# Fitting a nanobody to an ArpU family regulator

The target is an ArpU family transcriptional regulator from Bacillus, or possibly one domain of it. The site combines its N-terminal loop, the helix that follows and its C-terminal tip.

Target sequence: MNQLSFFTYVGEKEIRPFVIEELKKYKVLRVRFQNQQERMEIGADILFPELRKIDAHELKYRQLHRAFEHALDREEQQILEMKYMSATELNDDYIYTVLGMKRGKFYRKRKSGILNFATALEMI

The binder is a 119-residue nanobody, which starts as: QVQLVESGGGLVQAGGSLRLSCAASGYTSSLKAMGWYRQAPGKERELVAGILRLSSGTYYADSVKGRFTISRDNAKNTVYLQMNSLKPEDTAVYYCAAQRGLRGEFSYWGQGTQVTVSS

This is the structural model for those sequences.
Amino acid sequence: MNQLSFFTYVGEKEIRPFVIEELKKYKVLRVRFQNQQERMEIGADILFPELRKIDAHELKYRQLHRAFEHALDREEQQILEMKYMSATELNDDYIYTVLGMKRGKFYRKRKSGILNFATALEMI
Amino acid sequence: QVQLVESGGGLVQAGGSLRLSCAASGYTSSLKAMGWYRQAPGKERELVAGILRLSSGTYYADSVKGRFTISRDNAKNTVYLQMNSLKPEDTAVYYCAAQRGLRGEFSYWGQGTQVTVSS
């Protein structure tokens, strides 16, 4: 059965909400992964080593982490982190002001960050 | 799992209209997009129109722009294709399709509904 993707027929604006969903998953799974690593460091998993497998959440985290860390430049990372992964919703003019960025560059980098992240996840 | 059931196909004279429906059931909240493909005899299957769950994004093949309109009723998990000003070259089996996976994995297809446009 051939795989179908409607994302290849539309532009960045149309795929952006789906990429934002993935960034919000990454925000949550990053915390889950950090907690899991802390438990392993204190030996909590030693009691049941045969049950310790990479689960779907850890696999998803690793895929999102590689895309975020290795497919995006620093400015793209900063924009997507502050806009879509912060604890409070920040408006755009606050973000580009804090980052020392002109408005035009901010939107150009947001767009490229979204597209690069989508490409790394094979959405497009 | 998701099941797709098309309806609304049939025989119509050139210049006429038909409305196709595709009802989705099962785990429909995970769907990212739905749309319509068509396959005429002797031709490759082609995307006709698509609609995304999270945006106002729609897509239309150039051959149907201005004549066909895709829409969605989220309460009924149903996607419609309103086909106006039909031409004999619109004759095909129309398939509903739905995308679940980000990469297109776990996509679903309906059984197809015949649309025949007579001269």

Every structure and outcome here is a computational prediction, and none comes from an experiment. Numbering runs sequentially along each chain, with no antibody scheme. Below, positions 32 to 109 always belong to the binder, and all others to the target.

The target's loop offers hydrophobic L4, F6 and F7, along with backbone available for hydrogen bonds. Its helix presents P17 and F18 between acidic E14 and E21, and its chain ends in M123 and I124.

## The CDRs along the helix and chain ends

Does changing K to R at position 32 and L to F at 52 improve binding? No, the prediction is a large regression. K32 in CDR1 lies against target F7 and F18, while L52 in CDR2 touches F7, V10, E14 and F18. The mutant has no reliable pose, perhaps because larger side chains crowd this shared patch.

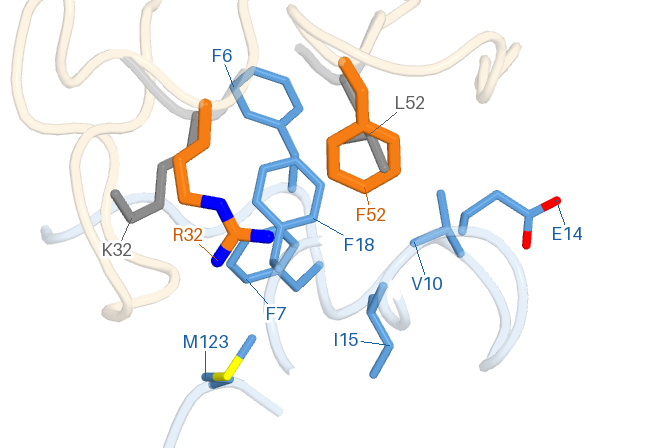
K to R at 32 and L to F at 52, overlaid on the earlier pose near F7 and F18, with old side chains gray, new ones orange and target residues blue. Here and below, any dashes link polar atoms that lie close in one sampled model; the text goes by what most predictions agree on, which may be fewer bonds.

Imagine instead L to G at position 52 and S to T at 55: how would affinity compare? It is predicted to be far lower. Glycine removes the leucine's hydrophobic packing, and threonine adds a branch where S55 hydrogen bonds to the backbone of target E14. Either could explain why no convincing complex emerges.

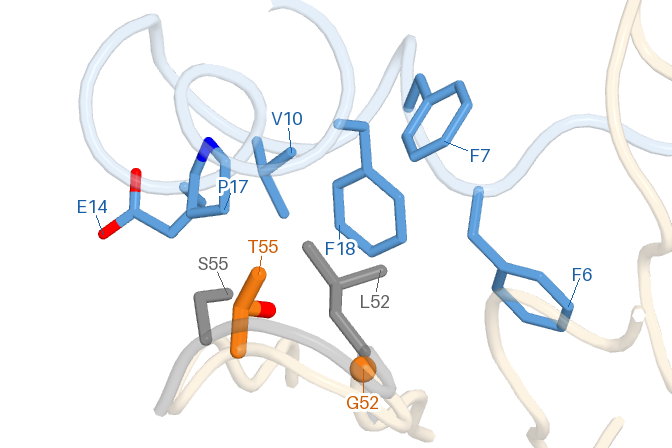
L to G at 52 and S to T at 55, overlaid on the earlier pose near target F7, E14 and F18.

What should we expect from G to K at position 57 and L to N at 102? Much weaker predicted binding. G57 only grazes target E14, while L102 in CDR3 rests on E22 and M123. The mutant's placement is uncertain, but a long charged chain may not fit at 57, and polar asparagine may replace leucine poorly.

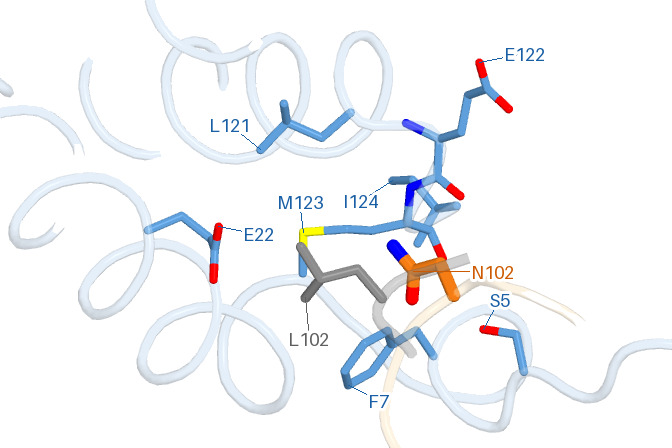
L to N at 102, overlaid on the earlier pose near target E22 and M123.

Is L to R at position 54 with Q to A at 99 an improvement? No, modelled binding falls sharply. L54 covers target P17, F18 and E21, and Q99 hydrogen bonds to the backbone of F6. Arginine could in principle pair with E21, but alanine cannot make the glutamine's bond, and the mutant finds no clear pose.

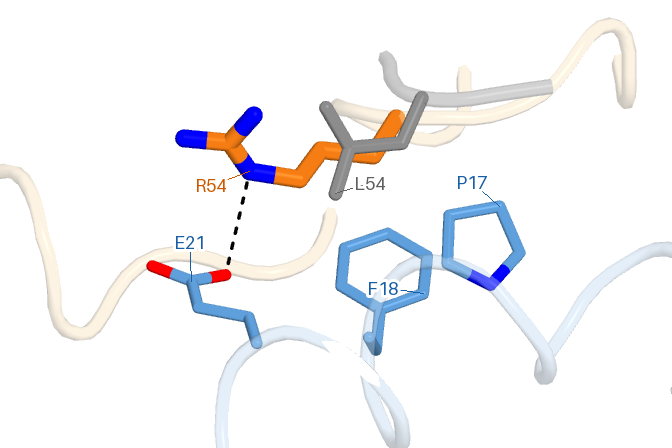
L to R at 54, beside target P17, F18 and E21.

## Around the N-terminal loop and F18

How would affinity compare with I to L at position 51 and E to L at 105? It is predicted to be higher, making this the best design so far. I51 has no steady target contact, whereas L51 brushes F7. In CDR3, E105 scarcely reaches target Q3, but L105 packs against it.

The whole pose also shifts. K32 trades target F7 for M123, A33 moves from F6 to F7, and framework L47 moves from Y9 to L4. An uncharged side chain may sit more comfortably beside the loop, but the gain could come from either change. Both carry forward.

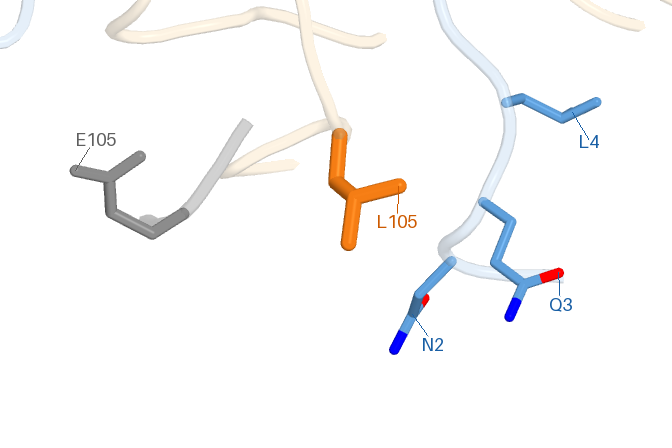
E to L at 105 near target Q3 and L4, with the old binder overlaid on the new pose.

Does K to R at position 32 with R to L at 53 improve on this new design? No, it is a large predicted step back, without a dependable pose. K32 now touches target F18 and M123. R53 lies on F18 and forms a salt bridge with E21, a pairing that leucine cannot supply.

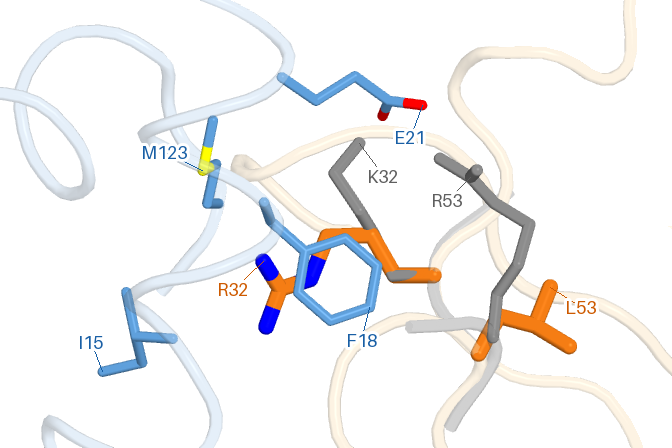
K to R at 32 and R to L at 53, overlaid on the earlier pose near target F18, E21 and M123.

Suppose the changes are L to F at position 52 and G to I at 104: where does affinity land? Far lower, by the computation. L52 fits against target F7, E14 and F18, and the backbone of G104 hydrogen bonds to S5. No pose is trustworthy, but the ring may be too bulky, or isoleucine may restrict the bend of CDR3.

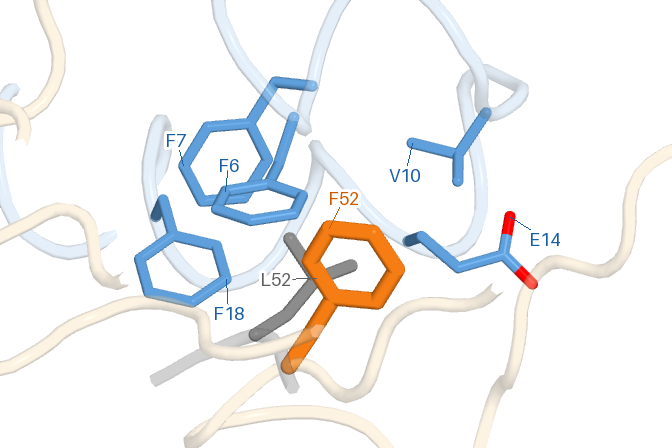
L to F at 52, among target F7, E14 and F18.

What would L to G at position 54 and L to E at 105 do? They are expected to weaken binding greatly. Glycine gives up the side chain covering target P17, F18 and E21, while glutamate returns a charge to the spot beside Q3. Lost packing plausibly explains why the mutant cannot be placed with confidence.

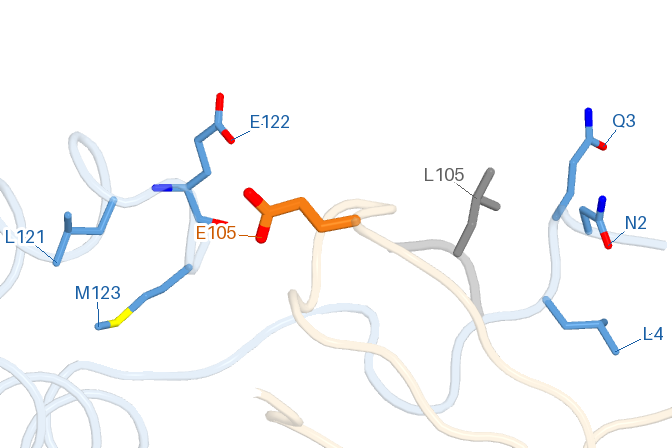
L to E at 105, overlaid on the earlier pose near target N2, Q3 and L4.

Is binding better with L to V at position 102 and L to T at 105? No, it is predicted to be far worse, with the pose unresolved. Since the shift, L102 nestles among target V10, I15, F18, M123 and I124, and bonds backbone to backbone with M123. L105 still rests on Q3. Both replacements are shorter and branch nearer the backbone, so they may not reach these partners.

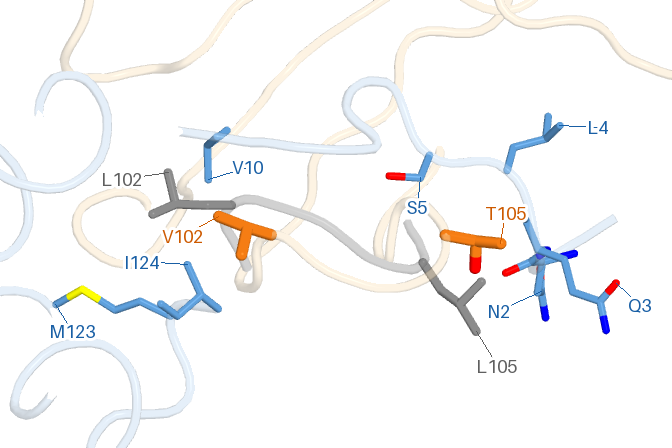
L to V at 102 and L to T at 105, overlaid on the earlier pose near target Q3, M123 and I124.

## The target's phenylalanines and their neighbors

Picture K to V at position 32 and G to V at 57: how does affinity compare? The modelled affinity is lower. V32 keeps target F18 but loses M123, while V57 packs on F7 and E14 where glycine only skimmed F7.

Elsewhere, Y37 gains target F6 and L102 gains a backbone hydrogen bond to S5, but L47 leaves L4 and S5, and S55 leaves E14. The new contacts apparently do not repay the losses.

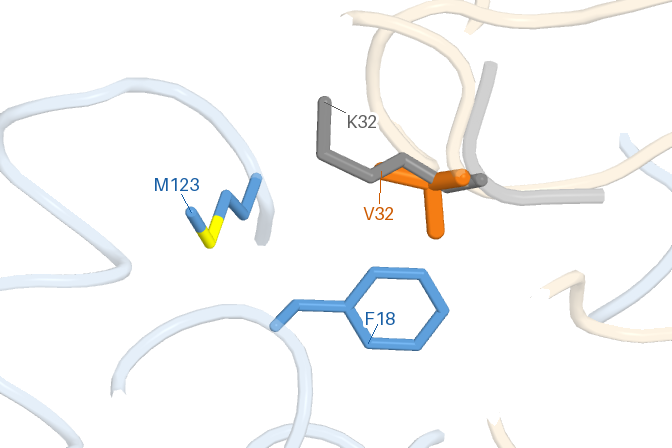
K to V at 32, beside target F18 and M123.

What is the likely effect of R to V at position 53 and Y to A at 59? A steep drop in predicted binding, with no settled pose. Valine cannot keep the salt bridge to target E21, and alanine lacks the ring that Y59 lays against F6 and F7. Either loss could be responsible.

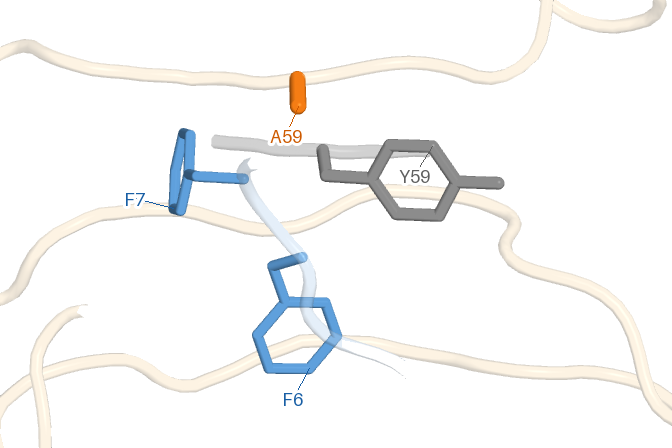
Y to A at 59, beside target F6 and F7.

Does G to A at position 50 with Y to W at 59 help? No, computed binding is much poorer. G50 sits just within reach of target F6 and F7, which Y59 already contacts. The mutant's position is unclear, but there may be little room for extra bulk around these rings.

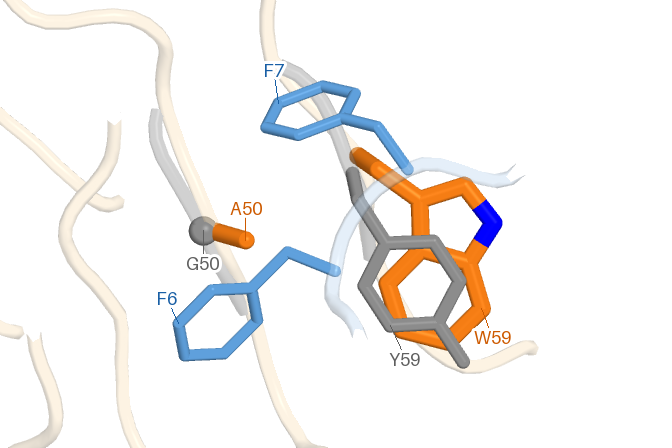
G to A at 50 and Y to W at 59, overlaid on the earlier pose near target F6 and F7.

How would a mutant with R to S at position 53 and Q to A at 99 compare? Its predicted affinity is far lower, and its pose unreliable. The changes remove the side chains that pair with target E21 and hydrogen bond to the backbone of F6. These polar links may help orient the hydrophobic surfaces, though neither is tested alone.

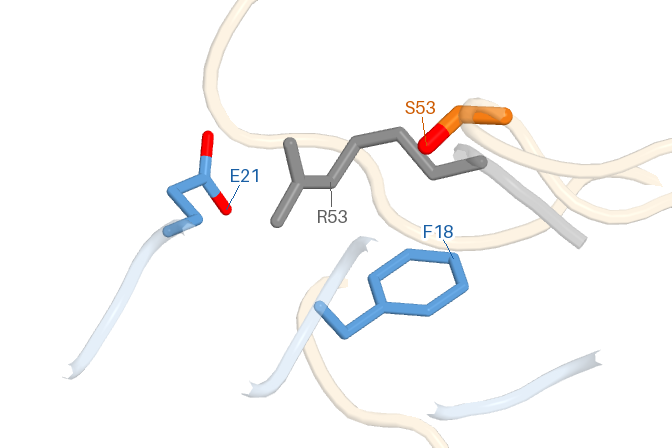
R to S at 53, beside target F18 and E21.

What might L to G at position 51 and S to G at 55 do? They are predicted to strengthen binding, and this mutant becomes the best design so far. G51 brushes target F7 just as leucine did, and G55 gives up the serine's contact with E14. Meanwhile, R103 leaves target T8 and gains a hydrogen bond to the backbone of V10. The local contacts do not explain the gain, though glycine may let CDR2 relax.

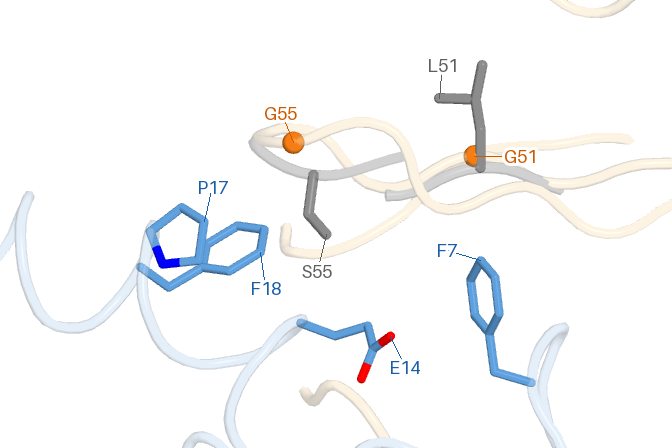
L to G at 51 and S to G at 55, near target F7 and E14.

With those glycines kept, is L to T at position 102 with G to I at 104 an improvement? No, the prediction is a major regression, with no credible pose. L102 contacts target I15, F18 and I124, and G104 lightly touches S5. Threonine may be too short and polar for that cluster, or isoleucine may distort the loop.

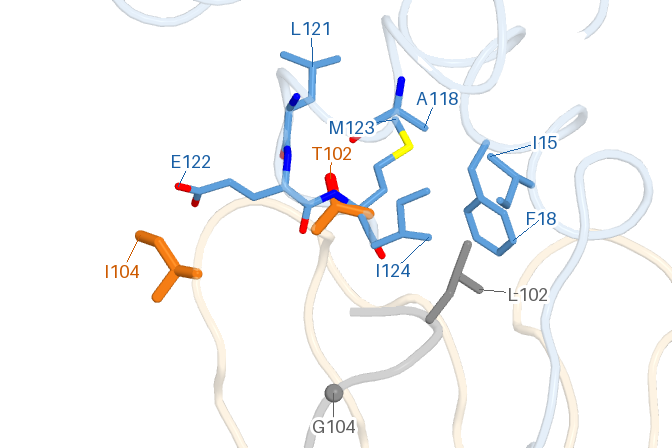
L to T at 102 and G to I at 104, overlaid on the earlier pose near target I15, F18 and I124.

## The whole interface

The best design overall carries I to G at position 51, S to G at 55 and E to L at 105. Its predicted binding is far better than the starting design's, with moderate confidence in the modelled interface.

Final sequence: QVQLVESGGGLVQAGGSLRLSCAASGYTSSLKAMGWYRQAPGKERELVAGGLRLGSGTYYADSVKGRFTISRDNAKNTVYLQMNSLKPEDTAVYYCAAQRGLRGLFSYWGQGTQVTVSS

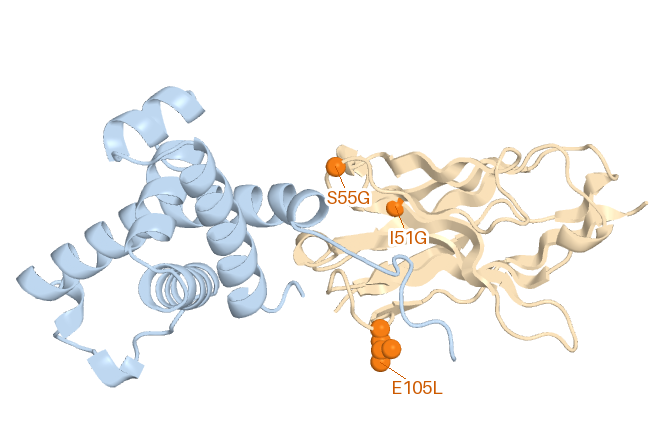
The final complex, with the target pale blue, the binder pale orange and side chains that differ from the start as orange spheres.

Because changes come in pairs, the role of each position is an inference. The predictions favor leucines at 52, 54 and 102 around target F18, with K32 alongside and R53 supplying a positive charge for E21. Along the target's loop, they favor Y59 against F6, an uncharged leucine at 105, and hydrogen bonds to the target backbone from Q99, R103 and the backbone of F106.

Glycine suits 51 and 55 in combination, where the contacts are marginal. The predictions disfavor mutants that shorten the central leucines or make them polar, remove the polar links at 53 and 99, shrink Y59, or add bulk at 32, 50, 52, 57, 59 or 104. In these models, the target wants closely fitted hydrophobic side chains, held in register by a salt bridge and hydrogen bonds to its exposed backbone.